Antibody side chains at the surface of a DsrE/DsrF-like protein

The target is a DsrE/DsrF-like family protein from the Asgard group, possibly one domain of it. The site combines a charged helix with neighbouring loops, strands and other helices. All structures and binding effects described here come from prediction rather than measurement.

Target sequence: MRKQLFVLFNFNKGIFTHILLNVLDLAEKGYEAGVIFESEACKFVKEFEGKKFKKFEQVKEKKLIYAVCEVCAKSMNALDSARRQGLPINGELSGHPPLRSWIKLDYDVMLI

Starting antibody Fv: VH: EVQLVESGGGLVQPGGSLRLSCAASGYTIDNYDTHWVRQAPGKGLEWIGGIRDAIGYKIFSPKFKGRFTISADTSKNTAYLQMNSLRAEDTAVYYCARDRLGWRLAYWGQGTLVTVSS VL: DIQMTQSPSSLSASVGDRVTITCRASSSEYVSEIHWYQQKPGKAPKLLIYSTSRLQSGVPSRFSGSRSGTDFTLTISSLQPEDFATYYCQQTYGFTTFGQGTKVEIK

Co-folded model of the target and the binder:
Amino acid sequence: MRKQLFVLFNFNKGIFTHILLNVLDLAEKGYEAGVIFESEACKFVKEFEGKKFKKFEQVKEKKLIYAVCEVCAKSMNALDSARRQGLPINGELSGHPPLRSWIKLDYDVMLI
Amino acid sequence: EVQLVESGGGLVQPGGSLRLSCAASGYTIDNYDTHWVRQAPGKGLEWIGGIRDAIGYKIFSPKFKGRFTISADTSKNTAYLQMNSLRAEDTAVYYCARDRLGWRLAYWGQGTLVTVSS
Amino acid sequence: DIQMTQSPSSLSASVGDRVTITCRASSSEYVSEIHWYQQKPGKAPKLLIYSTSRLQSGVPSRFSGSRSGTDFTLTISSLQPEDFATYYCQQTYGFTTFGQGTKVEIK
Repeated sequence: MRKQLFVLFNFNKGIFTHILLNVLDLAEKGYEAGVIFESEACKFVKEFEGKKFKKFEQVKEKKLIYAVCEVCAKSMNALDSARRQGLPINGELSGHPPLRSWIKLDYDVMLI
Repeated sequence: EVQLVESGGGLVQPGGSLRLSCAASGYTIDNYDTHWVRQAPGKGLEWIGGIRDAIGYKIFSPKFKGRFTISADTSKNTAYLQMNSLRAEDTAVYYCARDRLGWRLAYWGQGTLVTVSS
Repeated sequence: DIQMTQSPSSLSASVGDRVTITCRASSSEYVSEIHWYQQKPGKAPKLLIYSTSRLQSGVPSRFSGSRSGTDFTLTISSLQPEDFATYYCQQTYGFTTFGQGTKVEIK
């Protein structure tokens, strides 16, 4: 079965919305799919904390956020927000989530 | 056959420490999340935390931060719960459970009893 | 954090009865689905229903789950002797929590 990992770097709401839409659709259809927040995209974690952005709330509830980059979230003032929301924080590769772990597990990795 | 077996429970004095093990067989813990859930005698279920070490996934209930930690050893196919500064209210049966998606805990061990008493 | 309140805390019923257990979240706007578990004395919990209404493999069809407004419901259409147990709901928004349990006893 194909496994999809989206690694979101871009702080672009249109891109963010499309990634959430596809992650939710893939999960609903029985695929494994998730998102990692990297770089400036970590700002979305804080921006949408406590908002009723339905797609973001659904990916959080369904546990489809696989990681938030530790160093990037700190730089974007989103680290405490990620912790409050119970999101997984990963900094194993010099403060960043390593892609190697997902490649080893046969995920198709898309950096956006 | 998928199995999870908890061990390491027993009697411990208040303020003590204990490490529980969750030995997995029939699958590789790299591919699944392992959760710890406890149940005090006659009480309900209380989630402690979860881990999938192979992908750096680790999450804790805020209630247990600072006293409990979770870890995994892929070479032994085993997850661990380290409990420090134990109190009488930590007396419970401790379960480990396997999840793949959505924190649906479909596979459970049979539990190990921890009793914190003088 | 989100608290899950089950209703009733216990009930007595006879074989063949329809049984309904309700679960409600303290912050209903964030909880859109739940999971249900059955636990018999001395045993680990068993997953019955996931994502509100989806039956776990191997679970009898007399079990069903639904949502109406802010209430999530587990229904056993015709109670069997093996269904006397304690039932728990689980939410997974943020930090997962379980309801306090509903004990179903023989009348």

Numbering is sequential along each chain. Antibody residues are marked VH or VL; unmarked residues are the target's. Initially, the VL loops meet Glu57 and Lys60 to Lys63, VH CDR-H2 lies across Gly86, Pro88, Asn90 and Trp102, and CDR-H3 reaches Glu32 and Lys63. Each trial modifies the reference, the best design so far, and is compared with it.

The first trial changes VL Thr92 to Pro and VL Tyr93 to His, and computed binding goes down. In CDR-L3, proline loses threonine's hydrogen bonds to the Glu61 backbone and Lys63, while histidine keeps tyrosine's bond to Glu57 but not to Lys60. New VH salt bridges to Lys63 apparently cannot compensate.

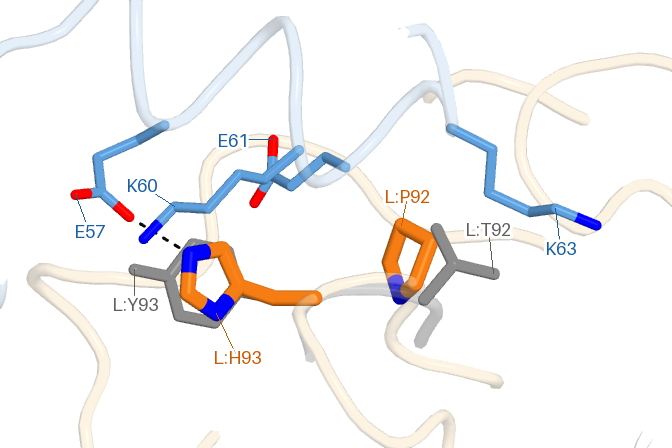
VL Thr92 to Pro and VL Tyr93 to His beside Glu57, Lys60, Glu61 and Lys63, with old side chains gray, new ones orange and target residues blue. Throughout, dashed lines are the polar contacts of just the one model drawn; the text goes by what most predictions agree on, which may be fewer bonds.

With VH Ile59 to Glu and VH Leu101 to Asn, the design ranks far lower. No reliable complex is predicted. The original side chains rest against Gly86 and Glu32, respectively, and polar replacements may suit such packing poorly.

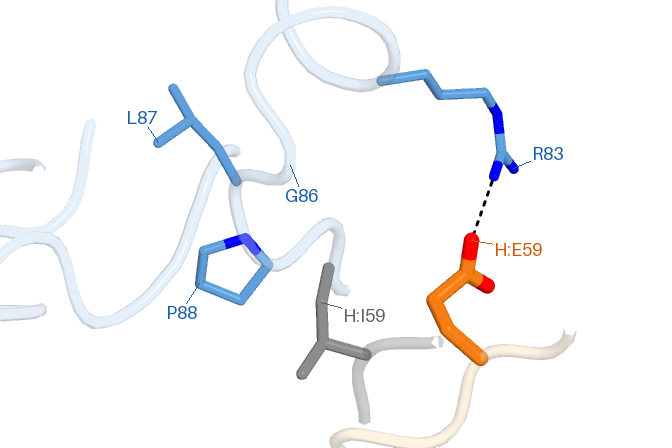
VH Ile59 to Glu near Arg83, Gly86, Leu87 and Pro88.

Changing VH Asp53 to Thr, VL Glu33 to Asp and VL Thr92 to Ile is expected to reduce affinity greatly. The binding orientation becomes uncertain. Threonine removes a negative charge near Glu92, but the shorter aspartate may not reach glutamate's salt-bridge partner, Lys62, and isoleucine has no hydroxyl for the Glu61 backbone.

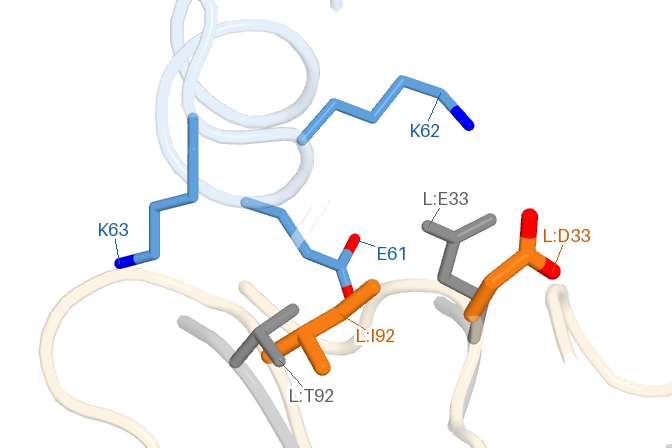
VL Glu33 to Asp and VL Thr92 to Ile, overlaid on the reference pose beside Glu61, Lys62 and Lys63.

For VH Ile59 to Tyr with VH Gly102 to Ser, computed binding falls sharply. The model again finds no dependable placement. Both changes add bulk, one against Gly86 and the other where glycine grazes Lys62 and Lys63, so crowding is a possible cause.

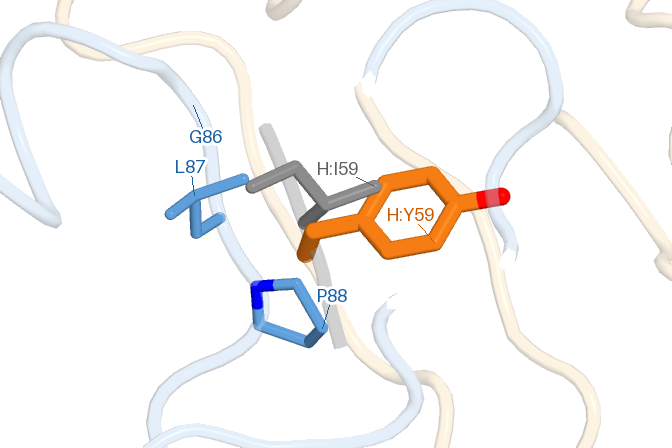
VH Ile59 to Tyr beside Gly86, Leu87 and Pro88.

The next trial, VH Arg104 to Tyr with VH Ala106 to Pro, ranks higher and becomes the reference. Neither CDR-H3 position holds a steady target contact before or after, so the benefit may come through loop shape. VH Ile59 shifts from Gly86 to Pro88, and VH Leu101 gains packing against Tyr66, both plausible hydrophobic pairings.

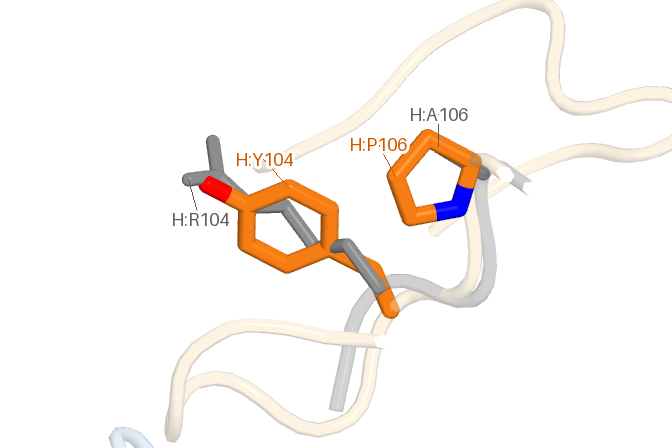
VH Arg104 to Tyr and VH Ala106 to Pro, with no target residue close enough to draw.

Together, VH Thr28 to Ser, VH Tyr57 to Leu and VL Tyr30 to Leu are expected to enhance affinity, and all are carried forward. VH position 28 still lacks steady contact, VH Leu57 preserves the packing against Pro88, and VL Leu30 only brushes Glu57, where tyrosine packed. A new salt bridge from VL Arg54 to Glu28 may contribute.

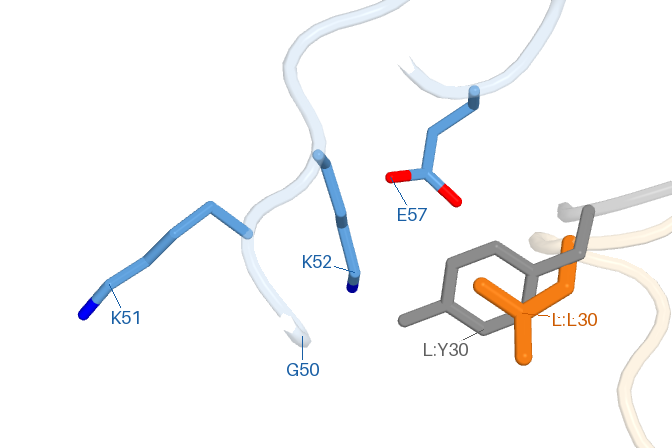
VL Tyr30 to Leu near Gly50, Lys51, Lys52 and Glu57.

VH Leu101 to Met with VL Glu29 to Asp leaves computed binding about level, and the reference stays. Methionine weakens the contact with Tyr66, while aspartate adds a salt bridge to Lys52. The effects may cancel, or both may be small.

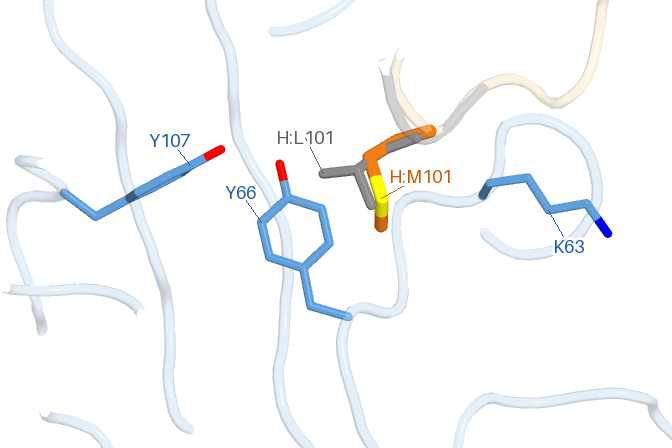
VH Leu101 to Met near Lys63, Tyr66 and Tyr107.

When VH Asp30 changes to Tyr and VL Gly94 to Pro, computed binding drops steeply. Proline has no amide hydrogen, and glycine's backbone bond to Lys63 disappears. Tyrosine gains packing against Ser101, but CDR-H2 loses its hydrogen bond there and its packing on Trp102 and Pro88.

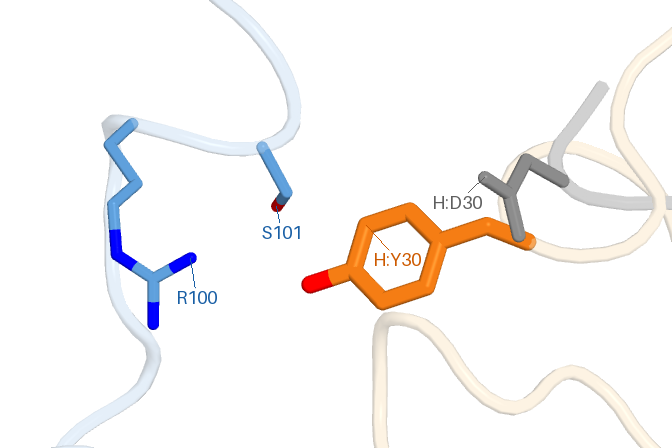
VH Asp30 to Tyr beside target Arg100 and Ser101.

A design with VH Ile59 to Val and VL Arg54 to Leu ranks lower. Valine still lies against Pro88, whereas uncharged leucine in CDR-L2 gives up the salt bridge to Glu28, making that the more evident loss.

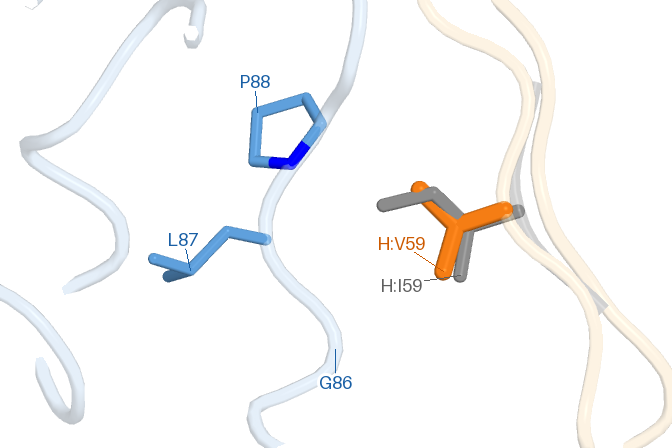
VH Ile59 to Val beside Gly86, Leu87 and Pro88.

Pairing VH Gly102 to Met with VL Gly94 to Ala is expected to reduce affinity substantially. Alanine retains the backbone bond to Lys63, and methionine, like glycine, hardly meets that residue. The contacts do not explain the decline; either loop may need glycine's small size or backbone freedom.

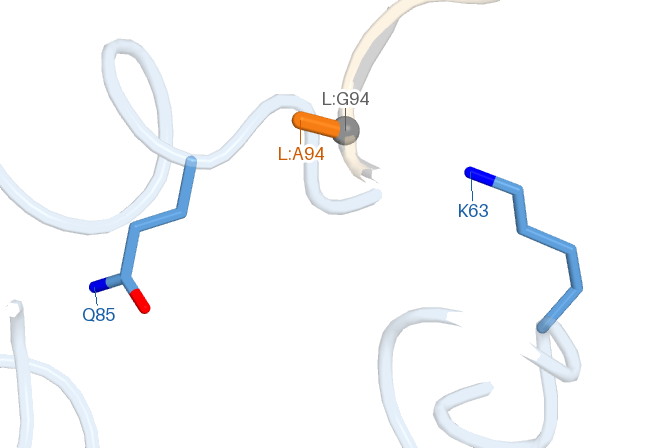
VL Gly94 to Ala near Lys63 and Gln85.

With VH Arg100 to Asn, VH Trp103 to Glu and VL Glu33 to Lys, the ranking is much lower. No trustworthy pose emerges. The changes remove the side chains that form salt bridges with Glu32 and Lys62 and pack against Lys63. The new lysine might also repel Lys62.

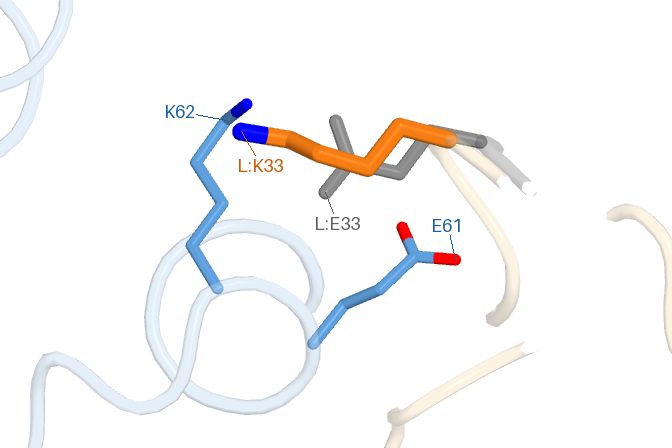
VL Glu33 to Lys, overlaid on the reference pose beside Glu61 and Lys62.

VH Ile55 to Met and VL Phe95 to Asn send computed binding far down. Methionine keeps Trp102 and reaches Tyr66, but the backbone bond to Asn90 is lost. The smaller, polar asparagine abandons phenylalanine's packing against Gly86, and the Glu28 salt bridge also disappears.

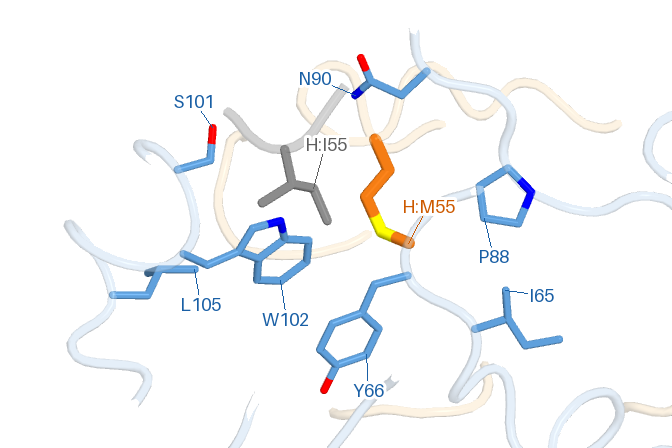
VH Ile55 to Met near Tyr66, Pro88, Asn90 and Trp102.

Changing VH Asp30 to Ser and VH Gly56 to Ile lowers the ranking. Serine loses a marginal contact with Leu105, and isoleucine only skims Asn90. Nearby, VH Ala54 loses its bond to Ser101 and VH Ile55 leaves Trp102, suggesting that replacing glycine disturbs CDR-H2.

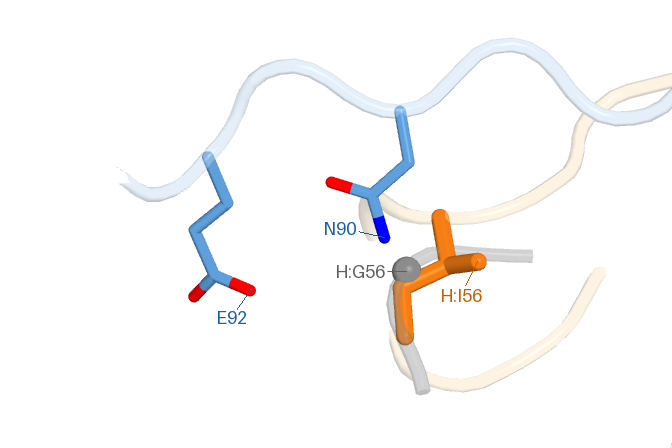
VH Gly56 to Ile beside Asn90 and Glu92.

For VH Asp33 to Val with VL Thr96 to Pro, computed binding goes up, giving a new reference. Neither position contacts the target steadily in either design. However, VH Arg52 takes over the Glu32 salt bridge from VH Arg100, which no longer sits near the like-charged Lys3. VH Arg52 also hydrogen bonds to Tyr107, and VH Ile55 gains Tyr66. Removing the aspartate may free VH Arg52, although the proline could also matter.

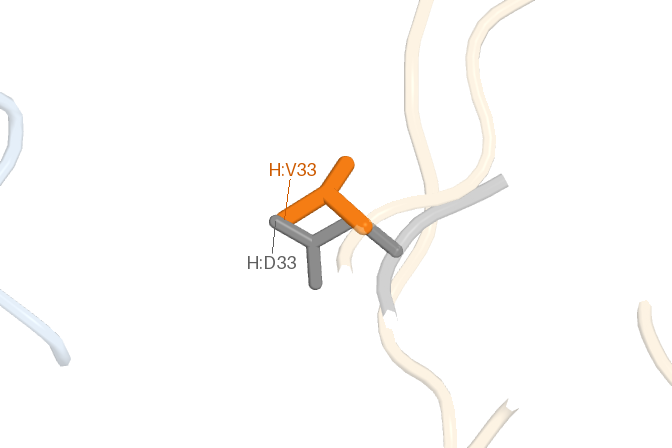
VH Asp33 to Val, with no target residue close enough to draw.

VH Ile59 to Leu with VL Phe95 to Leu is expected to reduce affinity. The leucines lose the packing against Pro88 and Gly86, respectively, and VH Arg52 loses Glu32 and Tyr107. Shape therefore seems to matter here as well as hydrophobicity.

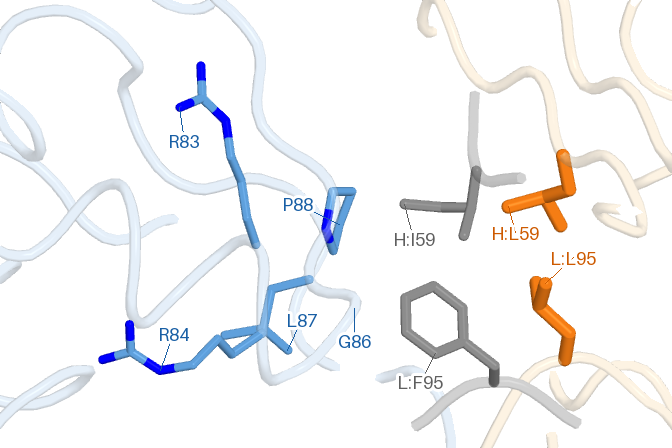
VH Ile59 to Leu and VL Phe95 to Leu near Arg83, Gly86, Leu87 and Pro88.

Combining VH Arg52 to Ser, VH Gly56 to Tyr and VL Ser32 to Glu ranks far lower. Serine loses both Glu32 and Tyr107, and VH Arg100 returns to Glu32, close to Lys3. Glutamate exchanges a side-chain bond to Glu61 for one to Gln58. Tyrosine packs against Glu92 and Pro98 and bonds to target Arg100, apparently without offsetting these losses.

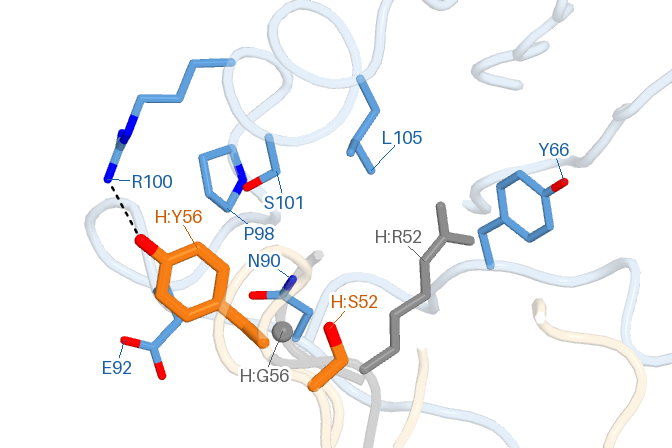
VH Gly56 to Tyr and VH Arg52 to Ser near Tyr66, Glu92, Pro98 and target Arg100.

The best design overall carries VH Thr28 to Ser, Asp33 to Val, Tyr57 to Leu, Arg104 to Tyr and Ala106 to Pro, plus VL Tyr30 to Leu and Thr96 to Pro. It ranks far above the start, with a confidently predicted interface.

Final sequence: VH: EVQLVESGGGLVQPGGSLRLSCAASGYSIDNYVTHWVRQAPGKGLEWIGGIRDAIGLKIFSPKFKGRFTISADTSKNTAYLQMNSLRAEDTAVYYCARDRLGWYLPYWGQGTLVTVSS VL: DIQMTQSPSSLSASVGDRVTITCRASSSELVSEIHWYQQKPGKAPKLLIYSTSRLQSGVPSRFSGSRSGTDFTLTISSLQPEDFATYYCQQTYGFPTFGQGTKVEIK

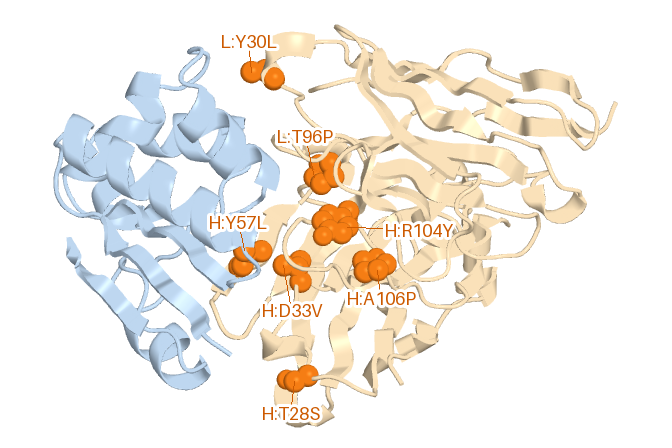
The final complex, with the target pale blue, the antibody pale orange and side chains differing from the start as orange spheres.

The predictions favor hydrogen-bonding side chains along the charged helix: VL Ser32 and VL Thr92 at Glu61, and VL Tyr93 across Glu57 and Lys60. They favor complementary charges with sufficient reach, pairing VL Glu33 with Lys62, VH Arg52 with Glu32, and VL Arg54 with Glu28. Packing calls for well-fitted hydrophobic groups: VH Ile55 on Tyr66 and Trp102, VH Leu57 and VH Ile59 on Pro88, VL Phe95 on Gly86, and VH Trp103 on Lys63.

Since changes always come in groups, individual preferences remain inferences. The modelled gains arise largely from positions without steady contact, which may help arrange the binding loops. The predictions argue against replacing VH Gly56, VH Gly102 or VL Gly94, reshaping VH Ile59 or VL Phe95, and shortening, neutralising or reversing the salt-bridging side chains of this interface.